# Editing a nanobody against a DUF4398 domain-containing protein

The target is a DUF4398 domain-containing protein from an Anaerolineae bacterium.

Target sequence: MEKLSPMQAIRDAARTRRKARKALKEAEKSQGKGREERIAEAKQAVEIADRSYTNAQRGFDALGGRKTSK

Starting nanobody (the binder), numbered sequentially along its chain: EVQLQASGGGFVQPGGSLRLSCAASGYASSFFLMGWFRQAPGKEREFVSAISSGSGSSTYYADSVKGRFTISRDNSKNTVYLQMNSLRAEDTATYYCAPALFEGGSITAVNKNYWGQGTQVTVSS

Here is the predicted structure of the unmutated complex.
């Protein structure tokens, strides 16, 4: 496996997480046929995106790759 | 429910090219990191390539395919592509597409409920 850029992985995971969370809010506000399915799929995407973001941060924090801020 | 269908495999000679497609469905499919994985007989499944969601998306490649394979996607069709050039016998495998995530500095597939049957790529003289 190619070595991943720590900051690229964190940045990509964060963007995916924001989009997934926005999609869930939009699905929850939506009306009409298929609403419950849209919500369920969006929740699935949020769960995966949240896990990926946490994993990317955990991997890079363990390497000491960036300075912390408050 | 997100559903994925891999296609485009075939028989080619060494040095040849193939283009694999992974068609995705479902509301949230465009928000996944999407990956290609392969498994040859007698070997463990291995990561091939991945692409993140959205505009300006990042691409990731296993060292064994870097420079020969190109991952891309077409958001209007909810489809991810793997262009495979300069194929070698070692690339012979069943190729699967799946949602993926970052894990421990690497990329792993999300659970197998999203996996299809895969598509066979055979590179032989």
């Amino acid at each position: 496996m190619e070595k991943l850029s720590p900051m690229q992985a964190i940045r990509d995971a964060a963007r995916t997480r924001r989009k997934a969370r926005k999609a869930l809010k939009e699905a929850e506000k939506s009306q009409g046929k298929g609403r419950e399915e849209r919500i369920a799929e969006a929740k699935q995407a949020v769960e995966i995106a949240d896990r990926s973001y946490t994993n990317a941060q955990r991997g890079f924090d363990a390497l000491g790759g960036r300075k912390t801020s408050k | 429910e997100v559903q994925l269908q891999a296609s485009g495999g075939g028989f080619v000679q060494p040095g040849g090219s193939l283009r694999l497609s992974c068609a995705a469905s479902g509301y949230a499919s465009s928000f996944f990191l999407m990956g290609w994985f392969r498994q040859a007989p007698g070997k463990e499944r291995e990561f091939v390539s991945a692409i993140s969601s959205g505009s300006g998306s990042s691409t990731y490649y296993a060292d064994s395919v870097k420079g020969r394979f190109t991952i891309s996607r077409d958001n209007s069709k909810n489809t991810v592509y793997l262009q495979m050039n300069s194929l070698r016998a070692e690339d012979t495998a069943t190729y699967y597409c799946a949602p993926a995530l970052f894990e421990g500095g690497s990329i792993t597939a999300v659970n197998k409920n999203y996996w299809g049957q895969g598509t066979q790529v055979t590179v032989s003289s």

All structures and binding outcomes here were computed, and none has been tested by experiment.

## Step 1: Positions 56 and 101

Bearing arginine in place of Gly56 in CDR2 and tyrosine in place of Leu101 in CDR3, the binder was predicted to bind less strongly. Gly56 had only grazed the target's Arg15, while Leu101 had rested against its Arg51 and Ser52. Charge repulsion or added bulk could be responsible, but no reliable pose emerged. The starting sequence remained the working design.

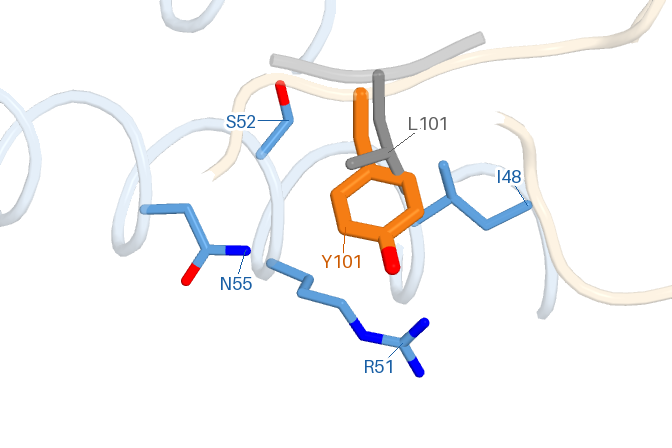
Tyrosine in place of Leu101 near the target's Arg51 and Ser52, with the old side chain gray, the new one orange and target residues blue. Each close-up shows one of several predicted models, with close polar atoms joined by dashes; the text counts only contacts that most of the models share.

## Step 2: Position 106

If methionine were put in place of Ser106 in CDR3, binding would probably be severely compromised. The serine had just brushed the target's Leu4, and the variant could not be placed with confidence. So light a contact does not explain so large a loss. Ser106 stayed.

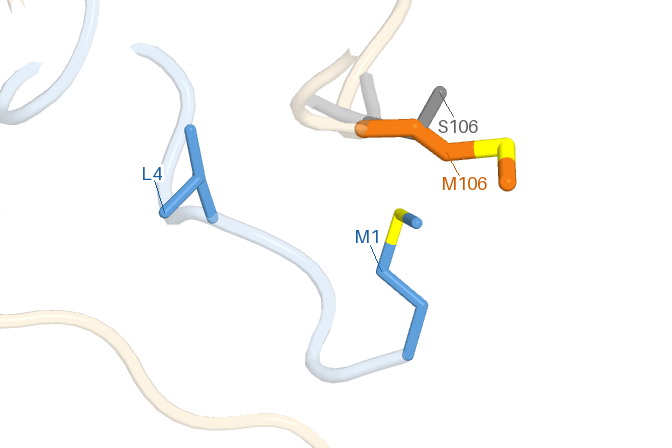
Methionine in place of Ser106, with the target's Met1 and Leu4.

## Step 3: Position 58

The prediction for alanine in place of Ser58 in CDR2 was weaker binding. The serine had hydrogen-bonded to the target's Gln8 and Asp12. Alanine lacks the hydroxyl for such bonds, a likely cause, although the variant's pose was too uncertain to confirm it. The edit was dropped.

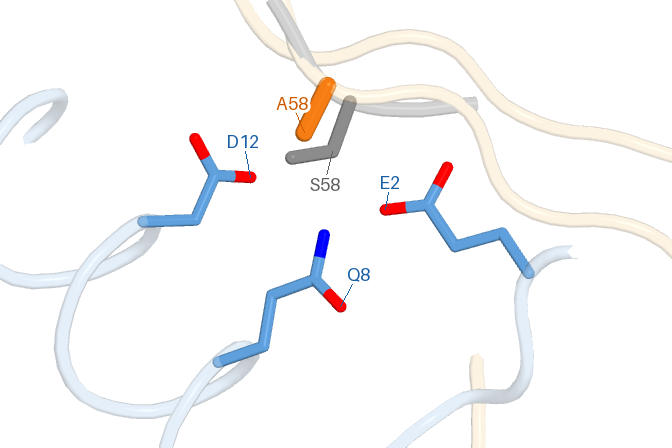
Alanine in place of Ser58, with the target's Gln8 and Asp12.

## Step 4: Positions 31 and 32

With aspartate in place of Phe31 and methionine in place of Phe32, both in CDR1, modelled binding was impaired. Phe31 had lain against the target's Lys19 and Ala23, and Phe32 against Ala45 and Ile48. No dependable pose formed, perhaps because this largely nonpolar patch had lost two broad rings. Neither edit was kept.

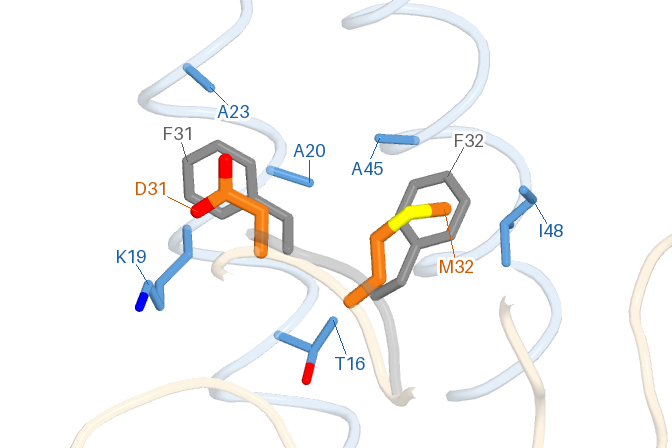
Aspartate in place of Phe31 and methionine in place of Phe32, with the target's Lys19, Ala23, Ala45 and Ile48.

## Step 5: Positions 56 and 110

With leucine in place of Gly56 and alanine in place of Val110 in CDR3, predicted binding deteriorated. Valine had packed against the target's Ile48, which alanine may be too short to reach. Leucine might also have restricted CDR2 near the target's Arg15. The pose was unresolved, and both edits were discarded.

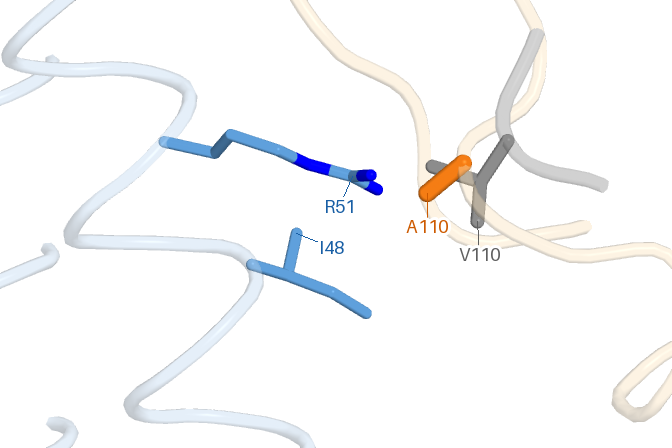
Alanine in place of Val110, with the target's Ile48 and Arg51.

## Step 6: Position 58

For the variant with histidine in place of Ser58, the interface was computed to bind about as well as before. Histidine kept the packing and hydrogen bond with the target's Gln8 but lost the bond to Asp12. Together with the alanine result, this suggested that bonding to Gln8 was enough here. The working design retained serine.

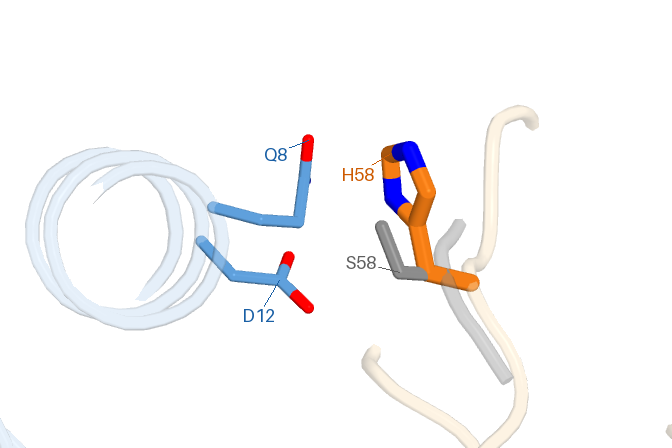
Histidine in place of Ser58, with the target's Gln8 and Asp12.

## Step 7: Positions 31 and 32

Bearing tyrosine in place of both Phe31 and Phe32, the binder was predicted to bind more strongly. The rings kept their target partners, Lys19 and Ala23 for Tyr31, and Ala45 and Ile48 for Tyr32. Hydroxyls may suit a patch with polar edges, but neither residue gained a hydrogen bond, so the contacts left the gain unexplained. Both tyrosines entered the working design.

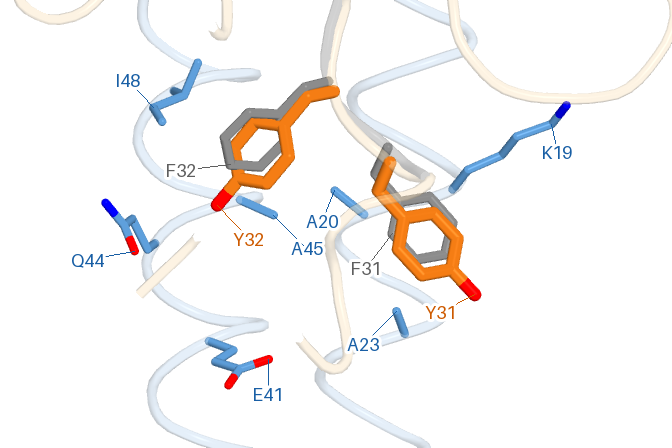
Tyrosine in place of Phe31 and Phe32, with the target's Lys19, Ala23, Ala45 and Ile48.

## Step 8: Positions 28 and 55

If threonine were put in place of Ala28 in CDR1 and glycine in place of Ser55 in CDR2, binding would probably be little changed. Thr28 kept a backbone hydrogen bond to the target's Glu41 and added one from its side chain, while position 55 lost a faint contact with the target's Lys19.

Elsewhere, the binder's Tyr31 reached the target's Glu41 and Ala45, and its Ser53 bonded to Thr16. However, the binder's Tyr27 lost its hold on the target's Ala27, Arg38 and Glu41. Gains and losses may have cancelled, and the pair was set aside.

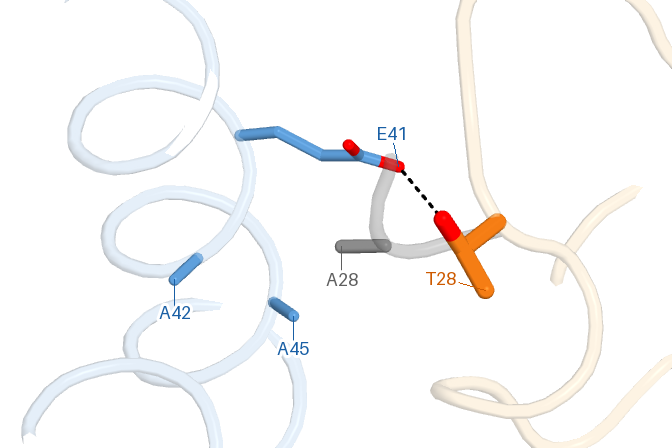
Threonine in place of Ala28, with the target's Glu41, Ala42 and Ala45.

## Step 9: Positions 28 and 101

Threonine in place of Ala28, together with isoleucine in place of Leu101, was expected to weaken binding. This time Thr28 packed against the target's Glu41, Ala42 and Ala45 without even the backbone bond. Ile101 still met the target's Arg51 and Ser52, but branching nearer the backbone may have altered its fit. Neither edit was adopted.

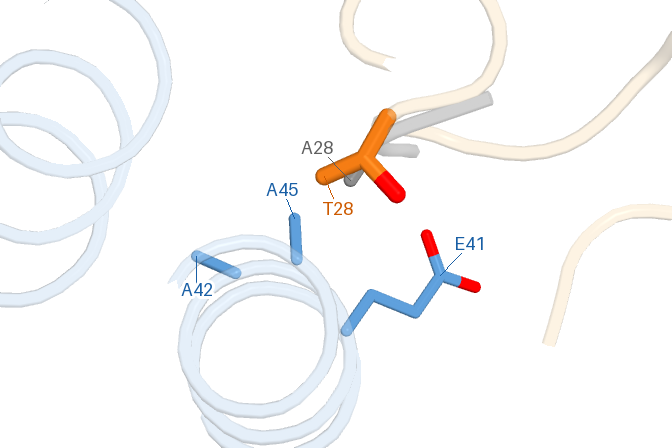
Threonine in place of Ala28, beside the target's Glu41, Ala42 and Ala45.

## Step 10: Positions 28 and 114

With threonine in place of Ala28 and tryptophan in place of Tyr114 in CDR3, modelled binding was improved. Tyr114 had initially bonded to the target's Gln44 but by now had no stable contact. The larger tryptophan ring covered both Gln44 and Ile48 of the target.

Thr28 made both bonds to the target's Glu41, and the binder's Tyr27, Tyr31 and Ser53 traded contacts as in step 8. Since that step had brought no gain, tryptophan was the likelier contributor, though it was never tried alone. Both edits joined the working design.

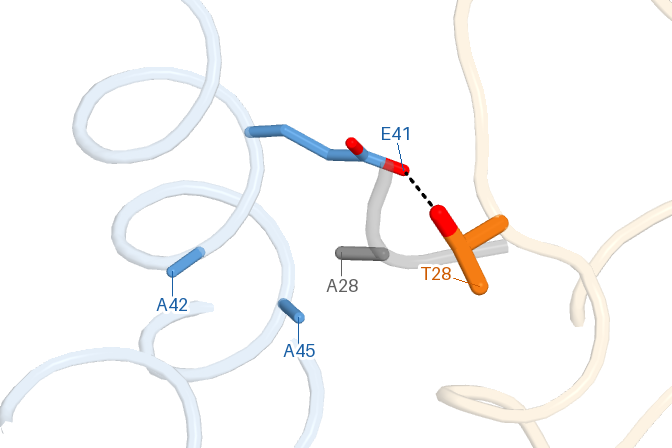
Threonine in place of Ala28, shown with the target's Glu41, Ala42 and Ala45.

## Step 11: Positions 27 and 52

With arginine in place of Tyr27 in CDR1 and threonine in place of Ser52 in CDR2, predicted binding declined. Tyr27 had been skimming the target's Glu41, yet arginine found no lasting partner despite its complementary charge. Thr52 packed more closely against the target's Asp12, to which the binder's Ser58 also bonded. That may not have made up for losing Thr28's backbone bond to the target's Glu41 and Ser53's hold on its Thr16. The pair was dropped.

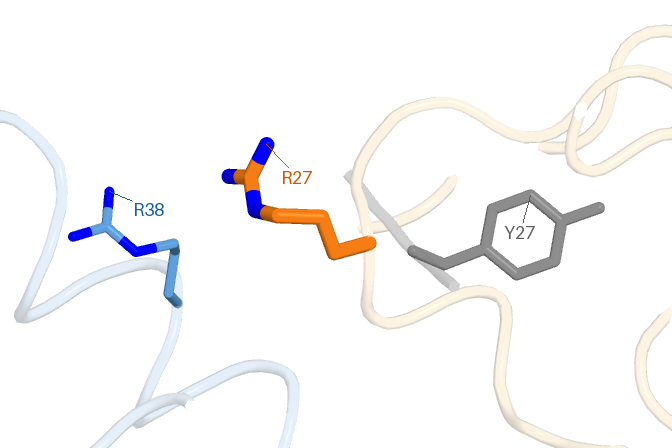
Arginine in place of Tyr27 near the target's Arg38, with the old binder laid onto the new pose.

## Step 12: Position 101

For the variant with methionine in place of Leu101, the interface was computed to bind worse. Both side chains lay against the target's Arg51 and Ser52, so the contacts gave no explanation. Leucine's particular shape may matter more here than nonpolar character alone, and it was retained.

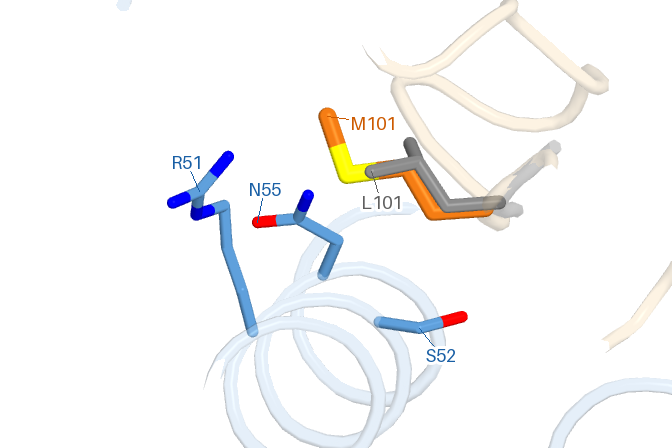
Methionine in place of Leu101, with the target's Arg51, Ser52 and Asn55.

## Step 13: Positions 27 and 31

Bearing lysine in place of Tyr27 and methionine in place of Tyr31, the binder was predicted to bind less strongly. Lysine made no persistent contact. Tyr31 had spanned the target's Ala23, Glu41 and Ala45, whereas the narrower methionine reached only Ala45. The binder also lost Thr28's backbone bond to the target's Glu41, Ser53's packing against Thr16 and Asp63's bond to the backbone of Glu2, suggesting a wider loosening. Both tyrosines stayed.

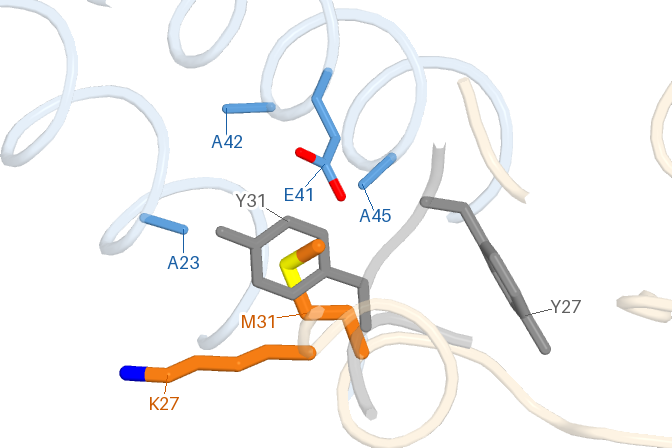
Methionine in place of Tyr31 and lysine in place of Tyr27, with the target's Ala23, Glu41 and Ala45.

## Step 14: Positions 28 and 32

If isoleucine were put in place of Thr28 and tryptophan in place of Tyr32, binding would probably be badly compromised. Isoleucine cannot make threonine's side-chain bond to the target's Glu41, and tryptophan may be too large for the site on its Ala45 and Ile48. With no trustworthy pose, the two effects could not be separated. Neither edit was kept.

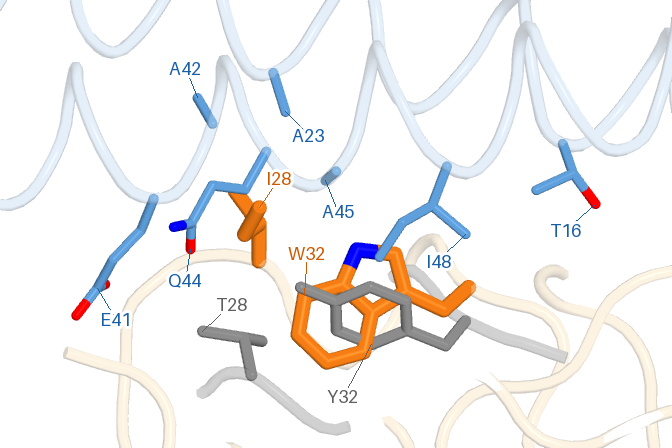
Tryptophan in place of Tyr32 and isoleucine in place of Thr28, with the target's Glu41, Ala45 and Ile48.

## Step 15: Positions 31 and 101

Phenylalanine in place of Tyr31, with asparagine in place of Leu101, was expected to weaken binding greatly. The pose became uncertain. Phenylalanine had served at position 31 in the starting design, so suspicion fell more on asparagine, a polar amide where leucine had packed against the target's Arg51 and Ser52. The working design stood.

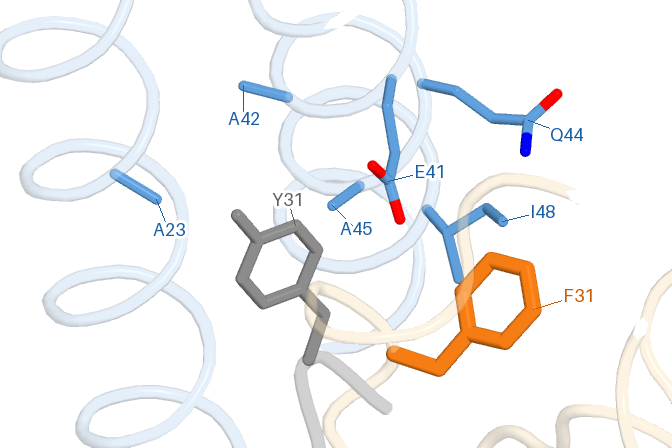
Phenylalanine in place of Tyr31 near the target's Ala23, Glu41 and Ala45, with the variant laid onto the earlier design's pose.

## Step 16: Positions 105 and 114

With tyrosine in place of Gly105 and asparagine in place of Trp114, both in CDR3, modelled binding was impaired. Gly105 had scarcely met the target's Leu4, and tyrosine found a new partner in its Leu63. Asn114, however, lost the packing against the target's Gln44 and Ile48. That loss may have outweighed the new contact, or the loop may have needed glycine's flexibility. Both edits were discarded.

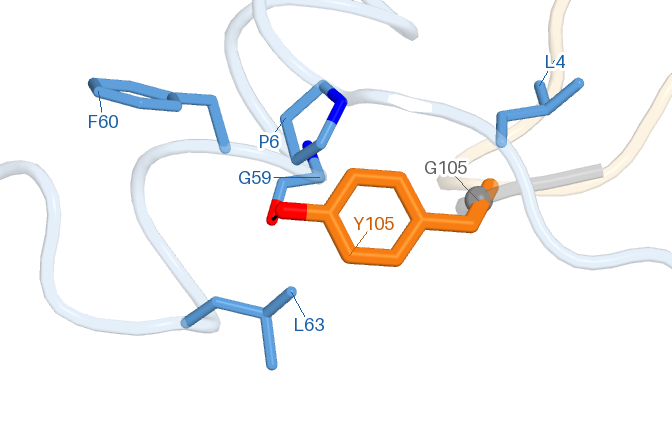
Tyrosine in place of Gly105, with the target's Leu4, Phe60 and Leu63.

## Step 17: Position 102

With histidine in place of Phe102 in CDR3, predicted binding deteriorated sharply. Phenylalanine had nestled among the target's Leu4, Ala9, Asp12 and Ala13 while its backbone bonded to the target's Ser52 and Asn55. The variant had no convincing pose, probably because a smaller, polar ring suits this mostly nonpolar site poorly. Phe102 stayed.

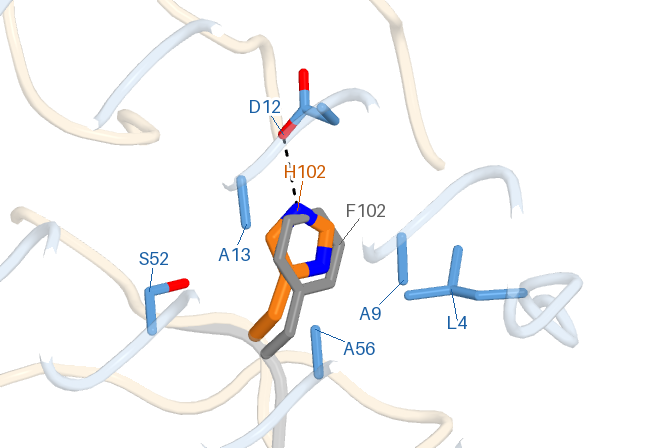
Histidine in place of Phe102, with the target's Leu4, Ala9, Asp12 and Ala13.

## Step 18: Position 27

For the variant with glutamine in place of Tyr27, the interface was computed to bind far worse. Either residue only grazed the target's Glu41, but the binder's Thr28 lost both bonds to that glutamate and Tyr31 lost its packing there. A bond from the binder's Ser58 to the target's Asp12 did not compensate. The ring may have helped by holding CDR1 in shape, and the edit was dropped.

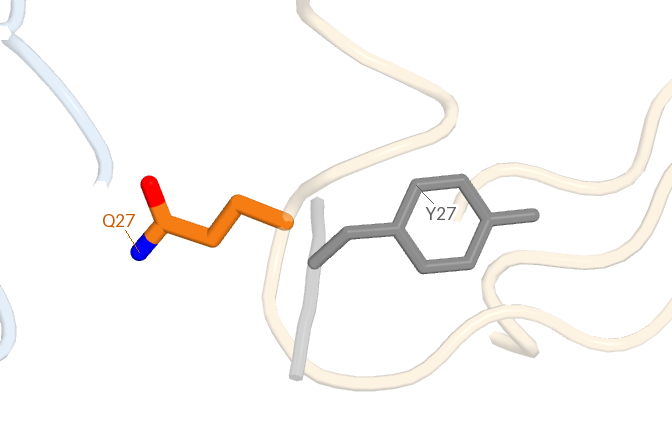
Glutamine in place of Tyr27, with the old binder laid onto the new pose and no target residue close enough to draw.

## Step 19: Position 27

Bearing phenylalanine in place of Tyr27, the binder was predicted to bind more strongly. Contact with the target's Glu41 stayed marginal, while farther away the binder's Ser58 gained a bond to the target's Gln8 and Tyr60 packed against it. Local contacts did not explain the gain, but it fitted the idea that a nonpolar ring supports CDR1. The edit was carried forward.

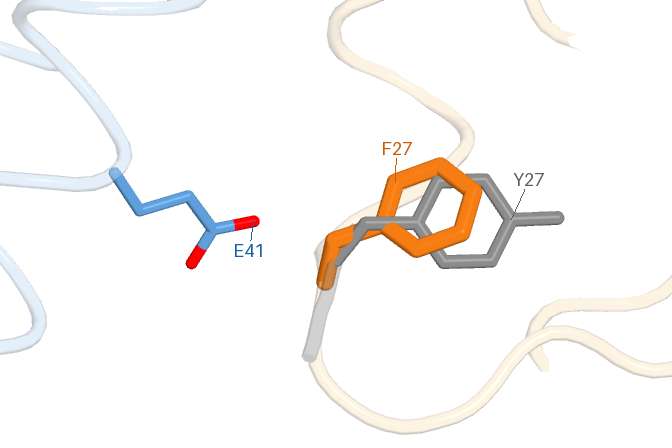
Phenylalanine in place of Tyr27, with the target's Glu41.

## What this target wants from a binder

The best design overall came from step 19, with Phe27, Thr28, Tyr31, Tyr32 and Trp114 as its edits. It was predicted to bind far better than the starting nanobody, though confidence in its interface was only moderate.

Final sequence: EVQLQASGGGFVQPGGSLRLSCAASGFTSSYYLMGWFRQAPGKEREFVSAISSGSGSSTYYADSVKGRFTISRDNSKNTVYLQMNSLRAEDTATYYCAPALFEGGSITAVNKNWWGQGTQVTVSS

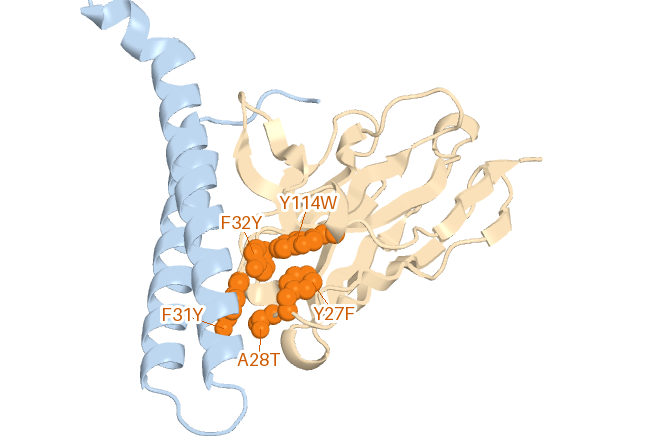
The final complex, with the target pale blue, the binder pale orange and side chains that differ from the start as orange spheres.

The predictions favored aromatic rings over the target's alanine-rich helical surfaces. In CDR3, these meant Phe102 against the target's Ala9, Asp12 and Ala13, and probably Trp114 across its Gln44 and Ile48. In CDR1, they meant Tyr31 and Tyr32 over the target's Ala23, Ala45 and Ile48, with Phe27 perhaps supporting the loop. Leucine fared best at binder position 101, against the target's Arg51 and Ser52, while the binder's Val110 and Ile107 supplied nonpolar packing against Ile48 and Leu4 respectively.

Hydrogen bonds completed the modelled interface, from the binder's Thr28, Ser53, Ser58 and Tyr60 to the target's Glu41, Thr16, Gln8 and Asp12 respectively. Position 58 accepted serine or histidine, both able to bond.

Single edits argued against glutamine at binder position 27, alanine at 58, methionine at 101 or 106, and histidine at 102. Paired edits suggested, less firmly, avoiding positive charges at 27, non-aromatic residues at 31, 32 or 114, tryptophan at 32, and bulky replacements for Gly56.